How does a protein grip a surface that is part greasy and part charged? The site considered here, on a bacterial YlxP-like protein, spans a helix and neighbouring strands, with hydrophobic side chains scattered among acidic and polar ones. Covering the greasy groups is generally favorable, but a polar group that loses its water needs a new partner.

The target sequence is: MKNNTCIIGSLVFEIEIPDAFSLKEKRRVLNSLKTKIKNKFNVSISEIGEKDIWNRSVLAVVTVSDSRNFVDEILQKVVNFFENFAYINILSIREEIL

The binder is a nanobody, which starts as: EVQLVESGGGLVQPGGSLRLSCTTSTSIRSIILMGWYRQAPGKQRELVASITGGGKIGYADSMKGRFTISRDNARNTVFLEMNNLTTEDTAVYYCNAIKREPSGGLGNYWGQGTQVTVSS

In silico complex, binder last:
């Protein structure tokens, strides 16, 4: 029986979208954020909460690798990207590495 | 390890104001996100306000306009100014810090809390 290393890293962001005044405007901001994240990093990203609130969102980001260091590096880069992304404010960050 | 020490809590009358302080044992510039949370008896801990290392600020919706978060990098201190307090603001207020660990991952650190009591 072989044991294969599988490191799963996740981030959960609570964010504010202060200039969105409709769900349509929120979706435009989130789609831009999601597209850019997926293009820059090997991750999956999804809105997991506050879907019906136009100025709020809860976003989950997940990556997998056989390397703990690679997972850590990707998650750090994602946090930096969120910190510098216009149109959102970060309310909270939660990280898990399994 | 990051140590967080809250101060500035106390007893205040409704309509009053308080300023809370949270001093960190490490450079505040190295901290990704600092936040204020509160927990009233029998309730879940809830976010009040947060500030990133780059100075980006977020507030819980119910706190906008009454509470202001700020920081002093030279003193490694984050403040929460609370105005127009009501009895519903009575809670223990906690400082939180999220920091990149040298060993990898994010560290999540909490202070011991400072009591705020709003009573007529």
């Amino acid at each position: 029986m072989k044991n294969n290393t599988c490191i799963i890293g996740s981030l959960v962001f609570e964010i504010e979208i202060p200039d969105a005044f409709s769900l349509k405007e929120k979706r435009r901001v989130l789609n831009s954020l999601k597209t850019k994240i997926k293009n820059k990093f090997n991750v999956s990203i999804s809105e997991i909460g506050e879907k019906d609130i136009w100025n709020r969102s809860v976003l989950a980001v997940v990556t997998v690798s056989d390397s703990r260091n690679f997972v850590d590096e990707i998650l750090q880069k994602v946090v930096n990207f969120f910190e510098n992304f216009a149109y959102i404010n970060i309310l909270s960050i939660r990280e898990e590495i399994l | 390890e990051v140590q967080l020490v809250e101060s500035g809590g106390g007893l205040v009358q409704p309509g009053g104001s308080l300023r809370l302080s949270c001093t960190t044992s490490t450079s505040i510039r190295s901290i990704i996100l600092m936040g204020w949370y509160r927990q009233a008896p029998g309730k879940q801990r809830e976010l009040v306000a947060s500030i990133t290392g780059g100075g980006k600020i977020g507030y819980a919706d119910s706190m906008k306009g009454r509470f202001t978060i700020s920081r002093d990098n030279a003193r490694n201190t984050v403040f929460l100014e609370m105005n127009n307090l009501t009895t519903e603001d009575t809670a223990v207020y906690y400082c939180n810090a999220i920091k990149r660990e040298p060993s990898g991952g994010l560290g999540n650190y909490w202070g011991q809390g400072t009591q705020v009591t709003v009573s007529s």

Every structure and every change in binding described here comes from computation, with nothing measured. Each variant is compared with the baseline, the best design up to that point. Numbering runs sequentially along each chain and follows no antibody scheme.

What does K56R do in the binder's CDR2 loop? It is predicted to be tolerated, with no real change, so the baseline keeps lysine. K56 hydrogen bonds to the backbone of target E83, F85 and I88, while arginine reaches that of F85, A86 and I88. Both side chains are long, positive hydrogen bond donors, which probably makes them interchangeable here.

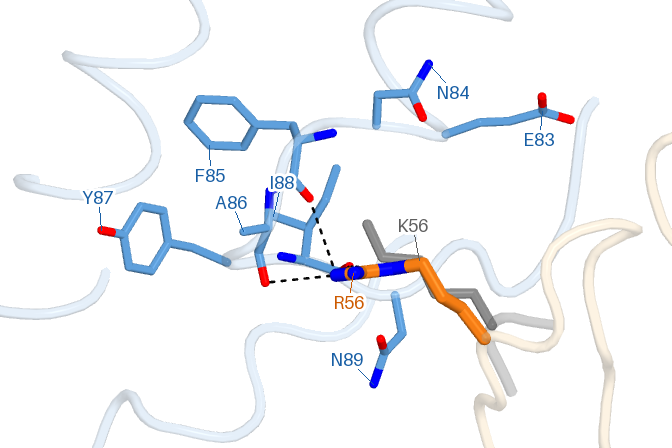
K56R near target E83, F85, A86 and I88, with the old side chain gray, the new one orange and the target's residues blue. These views use one predicted model apiece and draw its polar contacts as dashes; the text goes by what most predictions agree on, which may be fewer bonds.

How does the binder fare with K56I, I57N, R100E and L106Y together? This variant is far inferior by the score and cannot be placed reliably on the target. In the baseline, besides the K56 bonds, the I57 backbone bonds to target N89, R100 meets target Q76 and N80, and L106 rests on target E95. Removing two positive charges beside an acidic surface may hurt, but no single replacement can be blamed.

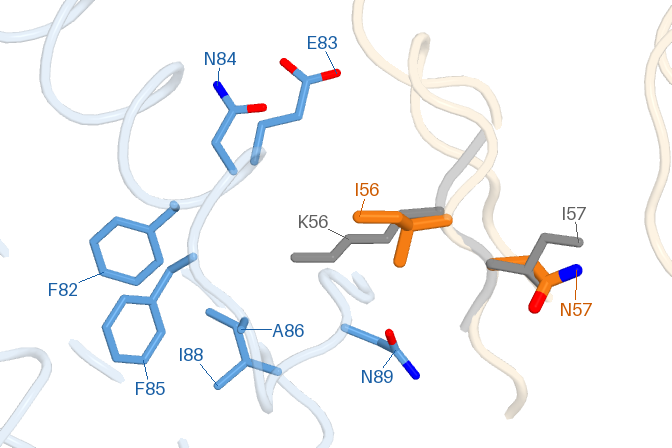
K56I and I57N laid onto the baseline's pose, near target E83, F85, I88 and N89.

What happens when T52S removes a methyl group from CDR2? The modelled interface improves, and this variant becomes the baseline. Threonine lies against target E83 and I90, whereas serine holds no consistent contact, so the contacts do not explain the gain.

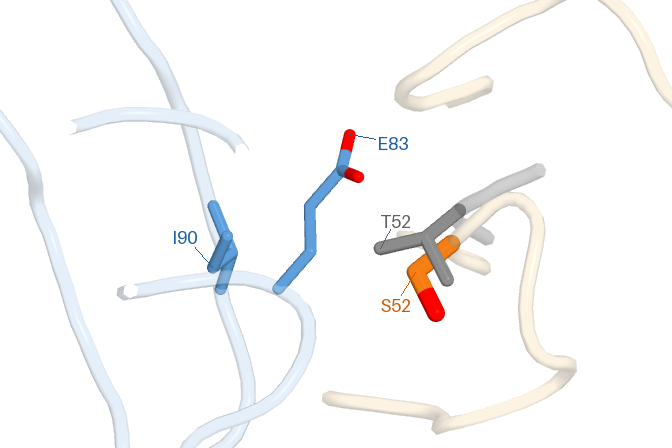
T52S beside target E83 and I90.

What comes of a larger side chain in CDR3, through L106W? The replacement is predicted to be damaging, and leucine stays. L106 touches target E95 and bonds to it through the backbone. Tryptophan spreads over target L11, V79, I93 and E95 but lacks that bond, and binder R100 lets go of target Q76 and N80. These losses may outweigh both the wider coverage and the new contacts from binder S52 and K56 to target E83.

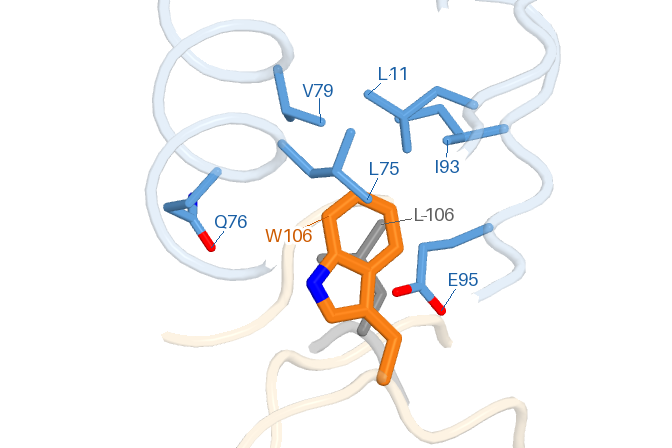
L106W among target L11, V79, I93 and E95.

Does I98V, also in CDR3, make a difference? The variant is about level by the score and is not carried forward. Either side chain only grazes target I93, so there seems little to gain or lose.

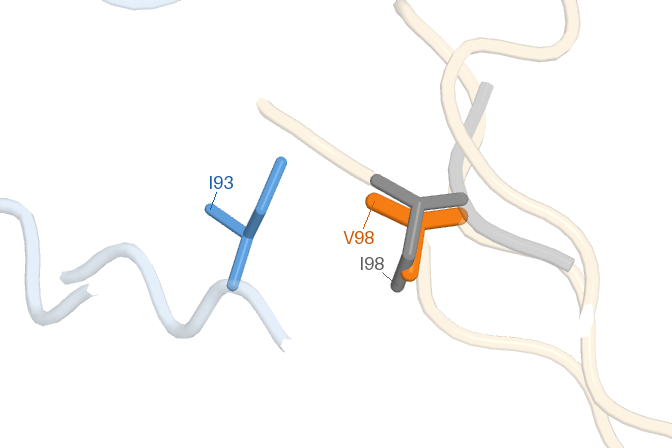
I98V next to target I93.

What if L33I moves a side chain's branch point in CDR1? The modelled interface deteriorates, leaving the baseline unchanged. Leucine sits against target I90, S92 and I93, while isoleucine meets I90 and L91. Binder K64 also ends up near the similarly charged target R56. The shifted packing and the repulsion could each contribute.

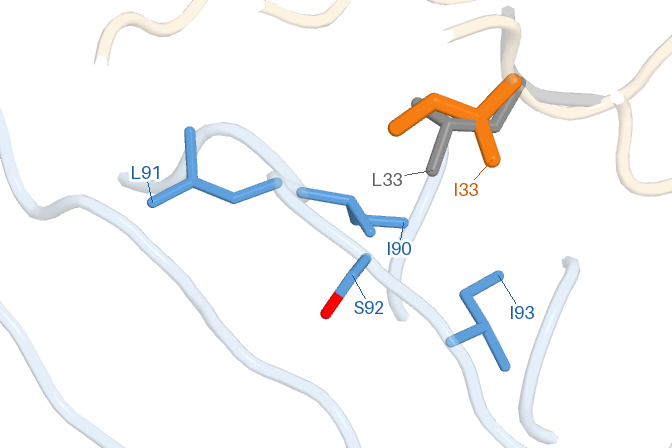
L33I alongside target I90, L91, S92 and I93.

What is the effect of S50G in CDR2? It is predicted to be severely damaging, so serine remains. S50 nestles against target L91 and hydrogen bonds to its backbone, and glycine keeps neither contact. Because this replacement comes alone, it suggests that a small hydroxyl side chain meeting the target's strand is worth a great deal, though glycine's flexibility may add to the cost.

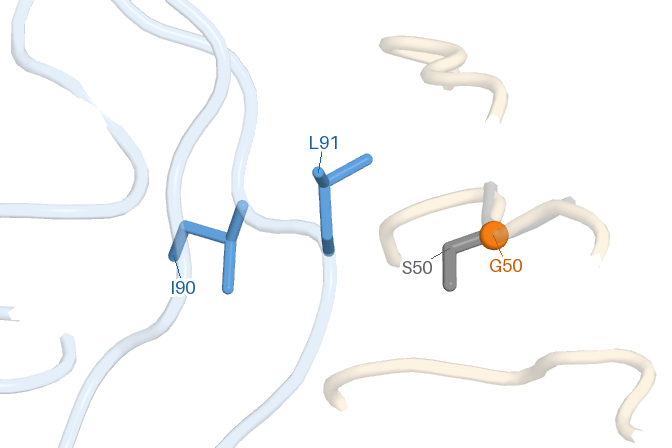
S50G beside target I90 and L91.

How do L33P, G58D, G104L and L106N behave as a set? They leave the binder far inferior by the score, with no dependable pose. Two leucines that contact the target's strands are replaced, along with G58, which skims target E16, N89 and L91, and G104, which skims target D72. Proline might distort CDR1, and aspartate might repel target E16, but the effects cannot be separated.

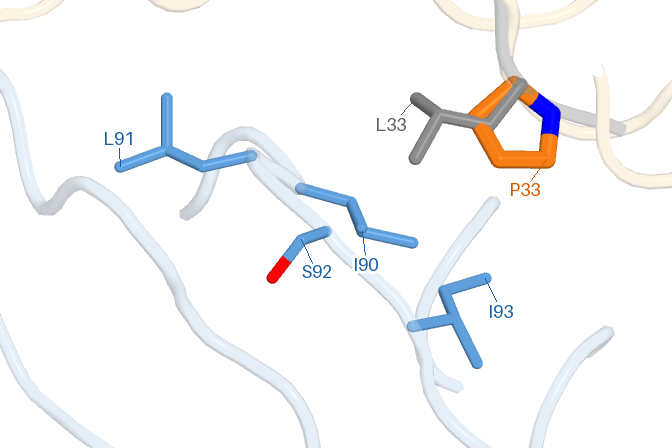
L33P laid onto the baseline's pose, with target I90 through I93.

And an aromatic ring in CDR1, with L33Y alone? The modelled interface deteriorates sharply, and the variant is dropped. Leucine's fit against target I90, S92 and I93 gives way to a complex too uncertain to interpret. Tyrosine is plausibly too bulky for this stretch of strand.

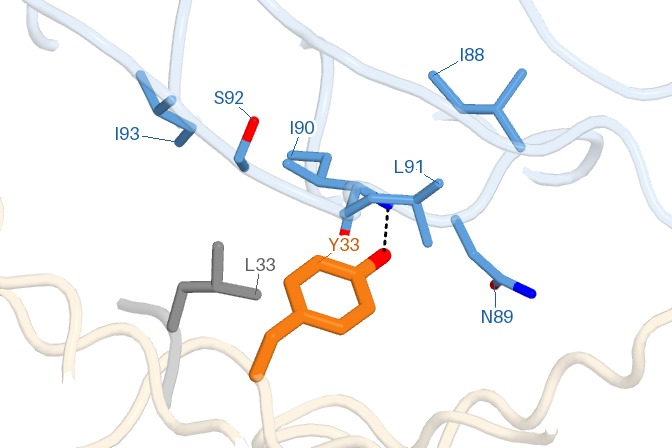
L33Y with target residues I88 through I93.

What does trading charge for a ring do in CDR3, with R100Y? The replacement is predicted to be tolerated, though without a gain that would displace arginine. R100 leans on target Q76 and hydrogen bonds to N80. Tyrosine also leans on Q76 and bonds to its backbone, while binder S52 picks up a bond to target E83. A positive charge appears optional at this position.

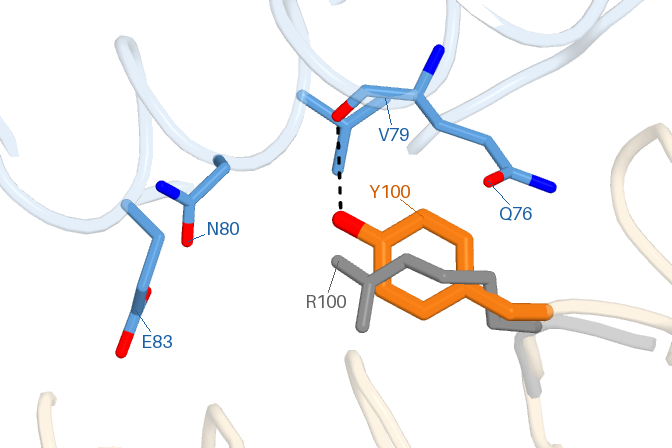
R100Y near target Q76, V79, N80 and E83.

How does the polar replacement L106Q compare? It is inferior by the score and is set aside. Glutamine keeps leucine's contacts with target E95 and adds a hydrogen bond to it. Binder R100 exchanges its bond to target N80 for a salt bridge with E95, and binder S52 bonds to target E83. The added contacts do not account for the result, although they may fail to repay the cost of shedding water.

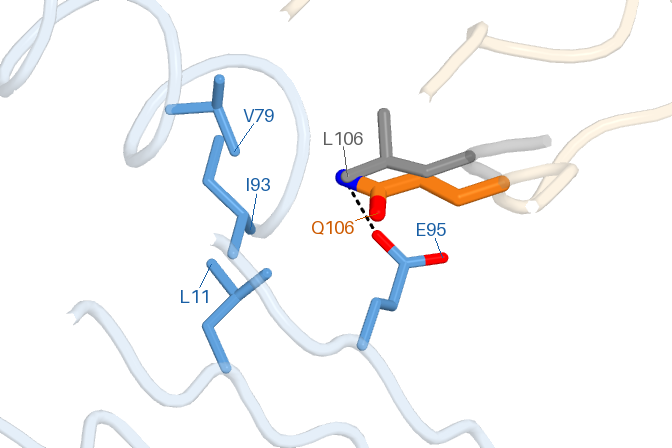
L106Q among target L11, V79, I93 and E95.

What follows from combining I57W, G58R, G104D and G105I? The combination is predicted to be highly damaging, and no trustworthy arrangement emerges. In the baseline, the I57 backbone bonds to target N89 and the three glycines only brush the target. Glycine permits tight approaches and unusual backbone angles, so replacing three at once may disturb CDR2, CDR3 or both.

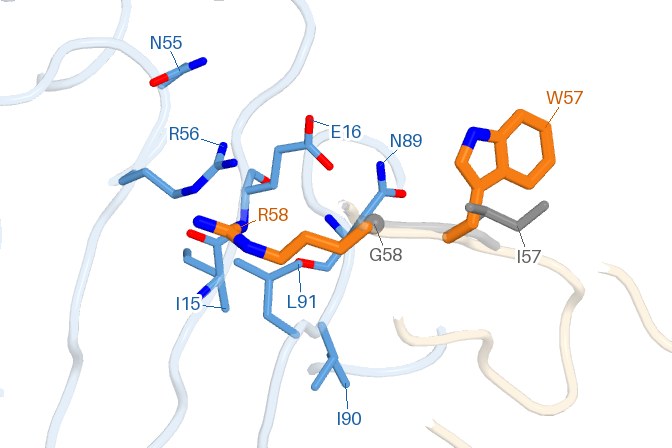
G58R and I57W laid onto the baseline's pose, near target E16, R56, N89 and L91.

Where do I32S, L33A, I98E and N108D take the binder? By the score it is far inferior, again without a credible pose. I32 normally covers target V79, and L33 covers target I90, S92 and I93, while I98 and N108 make little or no contact. Shrinking two hydrophobic side chains while adding two acids probably suits this greasy, acidic site poorly.

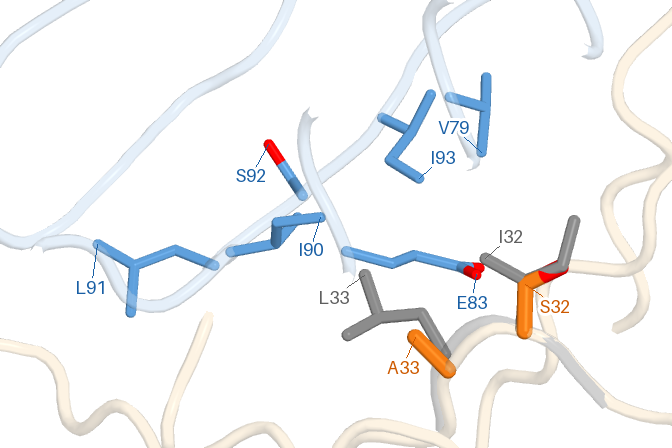
L33A and I32S laid onto the baseline's pose, near target V79, I90, S92 and I93.

What about S52T, G53N, I98V and L106W in one variant? Together they are predicted to be advantageous, and all four enter the baseline. W106 now lies across target L11, D72, L75, Q76, V79 and E95, hydrogen bonds to D72 and retains the backbone bond to E95. An indole offers both a broad nonpolar face and an NH donor, a reasonable match for this mixed patch.

The restored T52 bonds to target E83 and rests on E83 and I90, N53 grazes E83, and V98 settles against target I93. Binder K56 gains packing with target E83, binder R100 gains target D72 but loses its bond to N80, and binder D61 nears the like-charged target E16. On their own, L106W is inferior and I98V neutral, and serine earlier beats threonine at 52. The gain may therefore reflect cooperation or the new asparagine, and no single replacement can claim it.

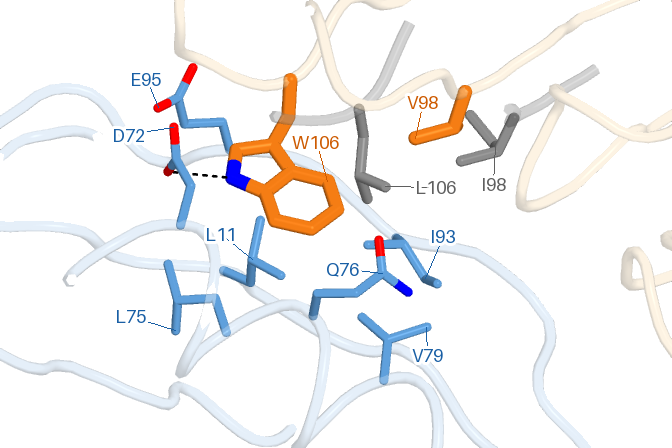
L106W and I98V with target L11, D72, L75, Q76, V79, I93 and E95.

How does L33I play out on this baseline? This time the modelled interface improves, and isoleucine is carried forward. It keeps target S92 and I93 and gives up I90, whereas in the earlier setting it loses S92 and I93. That difference may matter, but the contacts do not explain the gain over leucine: binder T52 stops packing against target E83, V98 eases off target I93, and D61 loses a bond to target N55.

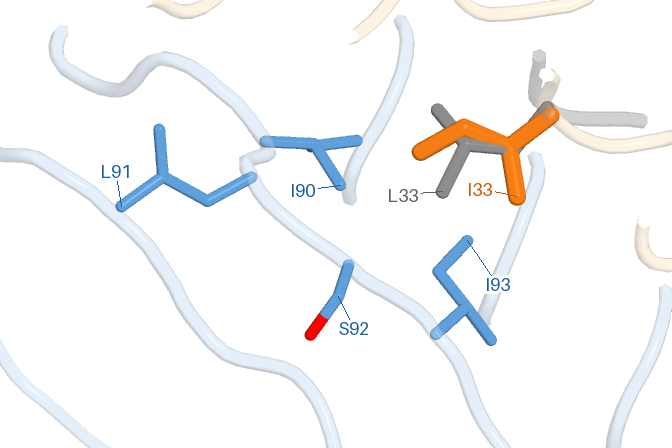
L33I beside target I90, L91, S92 and I93.

Does adding a charge to CDR2 with I57K change anything? The modelled interface holds about steady, and the baseline keeps isoleucine. Both residues make only glancing contact with target N89, which may be why the side chain matters little. Binder T52 regains its packing against target E83 without evident benefit.

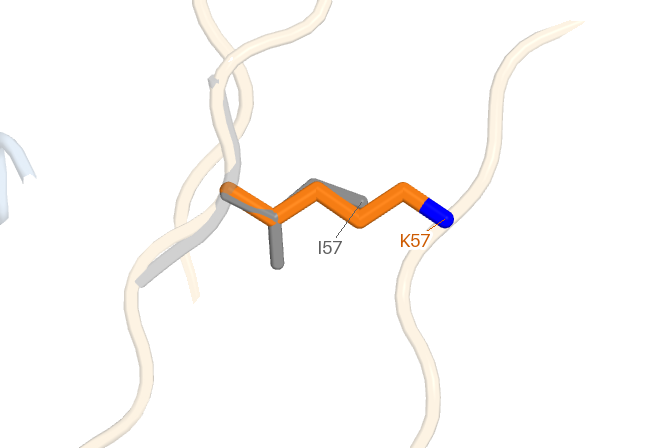
I57K, with no target residue close enough to be drawn.

What is the result of G54E, G55A, K56T and G104Y? The variant is far inferior by the score, and its position on the target is unresolved. In the baseline, the G54 backbone bonds to target E83, while K56 lies along target E83 and I90 and bonds to the backbone of F85 and I88. G55 and G104 touch only lightly. A glutamate beside target E83 and a threonine too short for lysine's bonds are both suspects, though neither is tested alone.

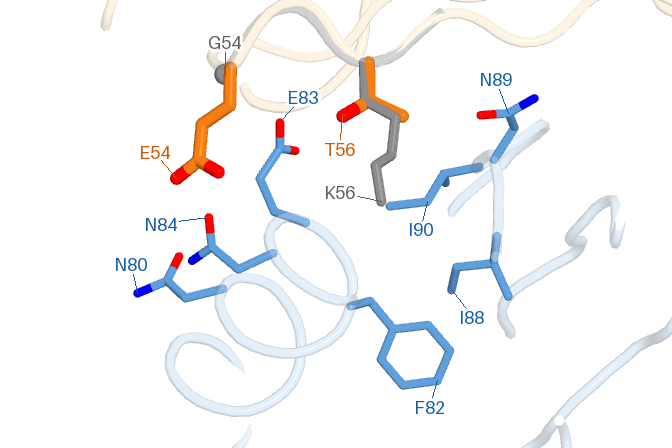
K56T and G54E laid onto the baseline's pose, near target E83, I88 and I90.

How does the current CDR1 respond to I33Y? The replacement is predicted to be strongly damaging, so isoleucine stays. Tyrosine keeps target S92 and I93, adds L91 and bonds to its backbone. However, binder S50 loses its packing against L91, and binder W106 loses its packing against target D72. The ring seems to make room at other residues' expense, consistent with the earlier L33Y result.

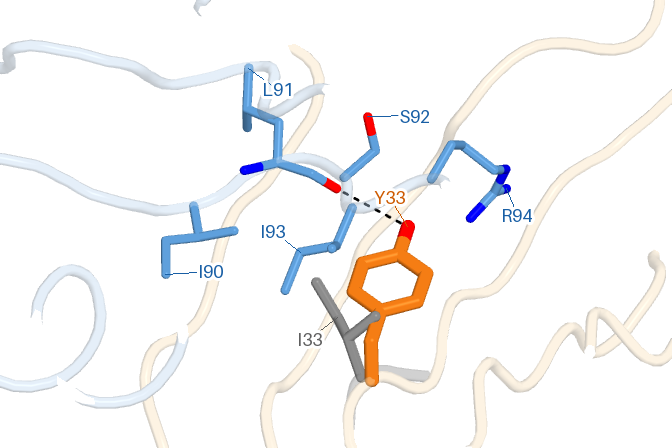
I33Y alongside target I90 through R94.

What do I33L, I57K, V98I and W106L do together? The modelled interface deteriorates greatly, and the baseline stands. L33 recovers target I90, the K57 backbone bonds to target N89, and I98 still only grazes target I93. L106, though, keeps just E95 from tryptophan's wide footprint, and binder T52 and K56 lose contacts around target E83. The shrunken footprint is the most visible loss, but it is not isolated from the other changes.

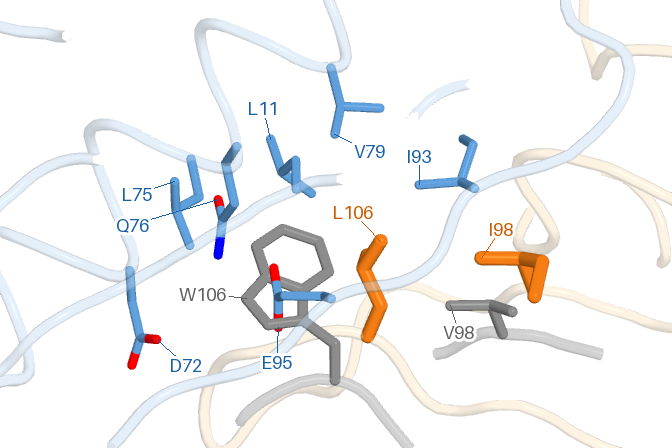
W106L and V98I with target L11, D72, L75, Q76, V79, I93 and E95.

The best design overall carries L33I, G53N, I98V and L106W, with position 52 back at its original threonine. It is far superior to the start by the score, and its interface is predicted with confidence.

Its sequence is: EVQLVESGGGLVQPGGSLRLSCTTSTSIRSIIIMGWYRQAPGKQRELVASITNGGKIGYADSMKGRFTISRDNARNTVFLEMNNLTTEDTAVYYCNAVKREPSGGWGNYWGQGTQVTVSS

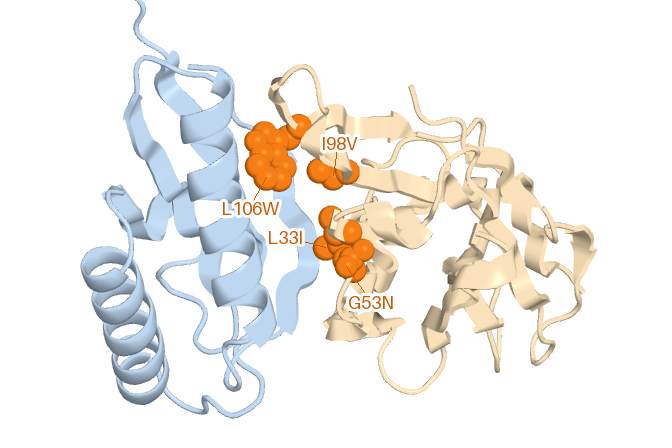
The whole final complex, with the target pale blue, the binder pale orange and the side chains that differ from the start as orange spheres.

Along the target's strand from I90 to I93, the predictions favor a close fit from modest side chains. Binder S50 bonds to the backbone there, framework L47 covers target L91, and position 33 needs a medium aliphatic residue, leucine or isoleucine depending on its surroundings. Around target E83 and the loop after it, they favor a long positive donor at binder position 56, either lysine or arginine, supported by a small hydroxyl residue at 52 and the backbone of G54.

Between the target's helix and E95, the best model uses W106, although tryptophan is favored only in company with other replacements. Binder position 100 accepts arginine or tyrosine, 57 accepts isoleucine or lysine, and 98 accepts isoleucine or valine. Framework D61 and K64 form salt bridges with target R56 and E16 respectively, but their value is untested.

The predictions argue against tyrosine at binder position 33, glycine at 50 and glutamine at 106. They also disfavor the combinations that replace several loop glycines, remove the long donor at 56, or shrink CDR1's hydrophobic residues while adding acids. Above all, they favor side chains that fit together across the interface, since an extra contact at one position can cost others elsewhere.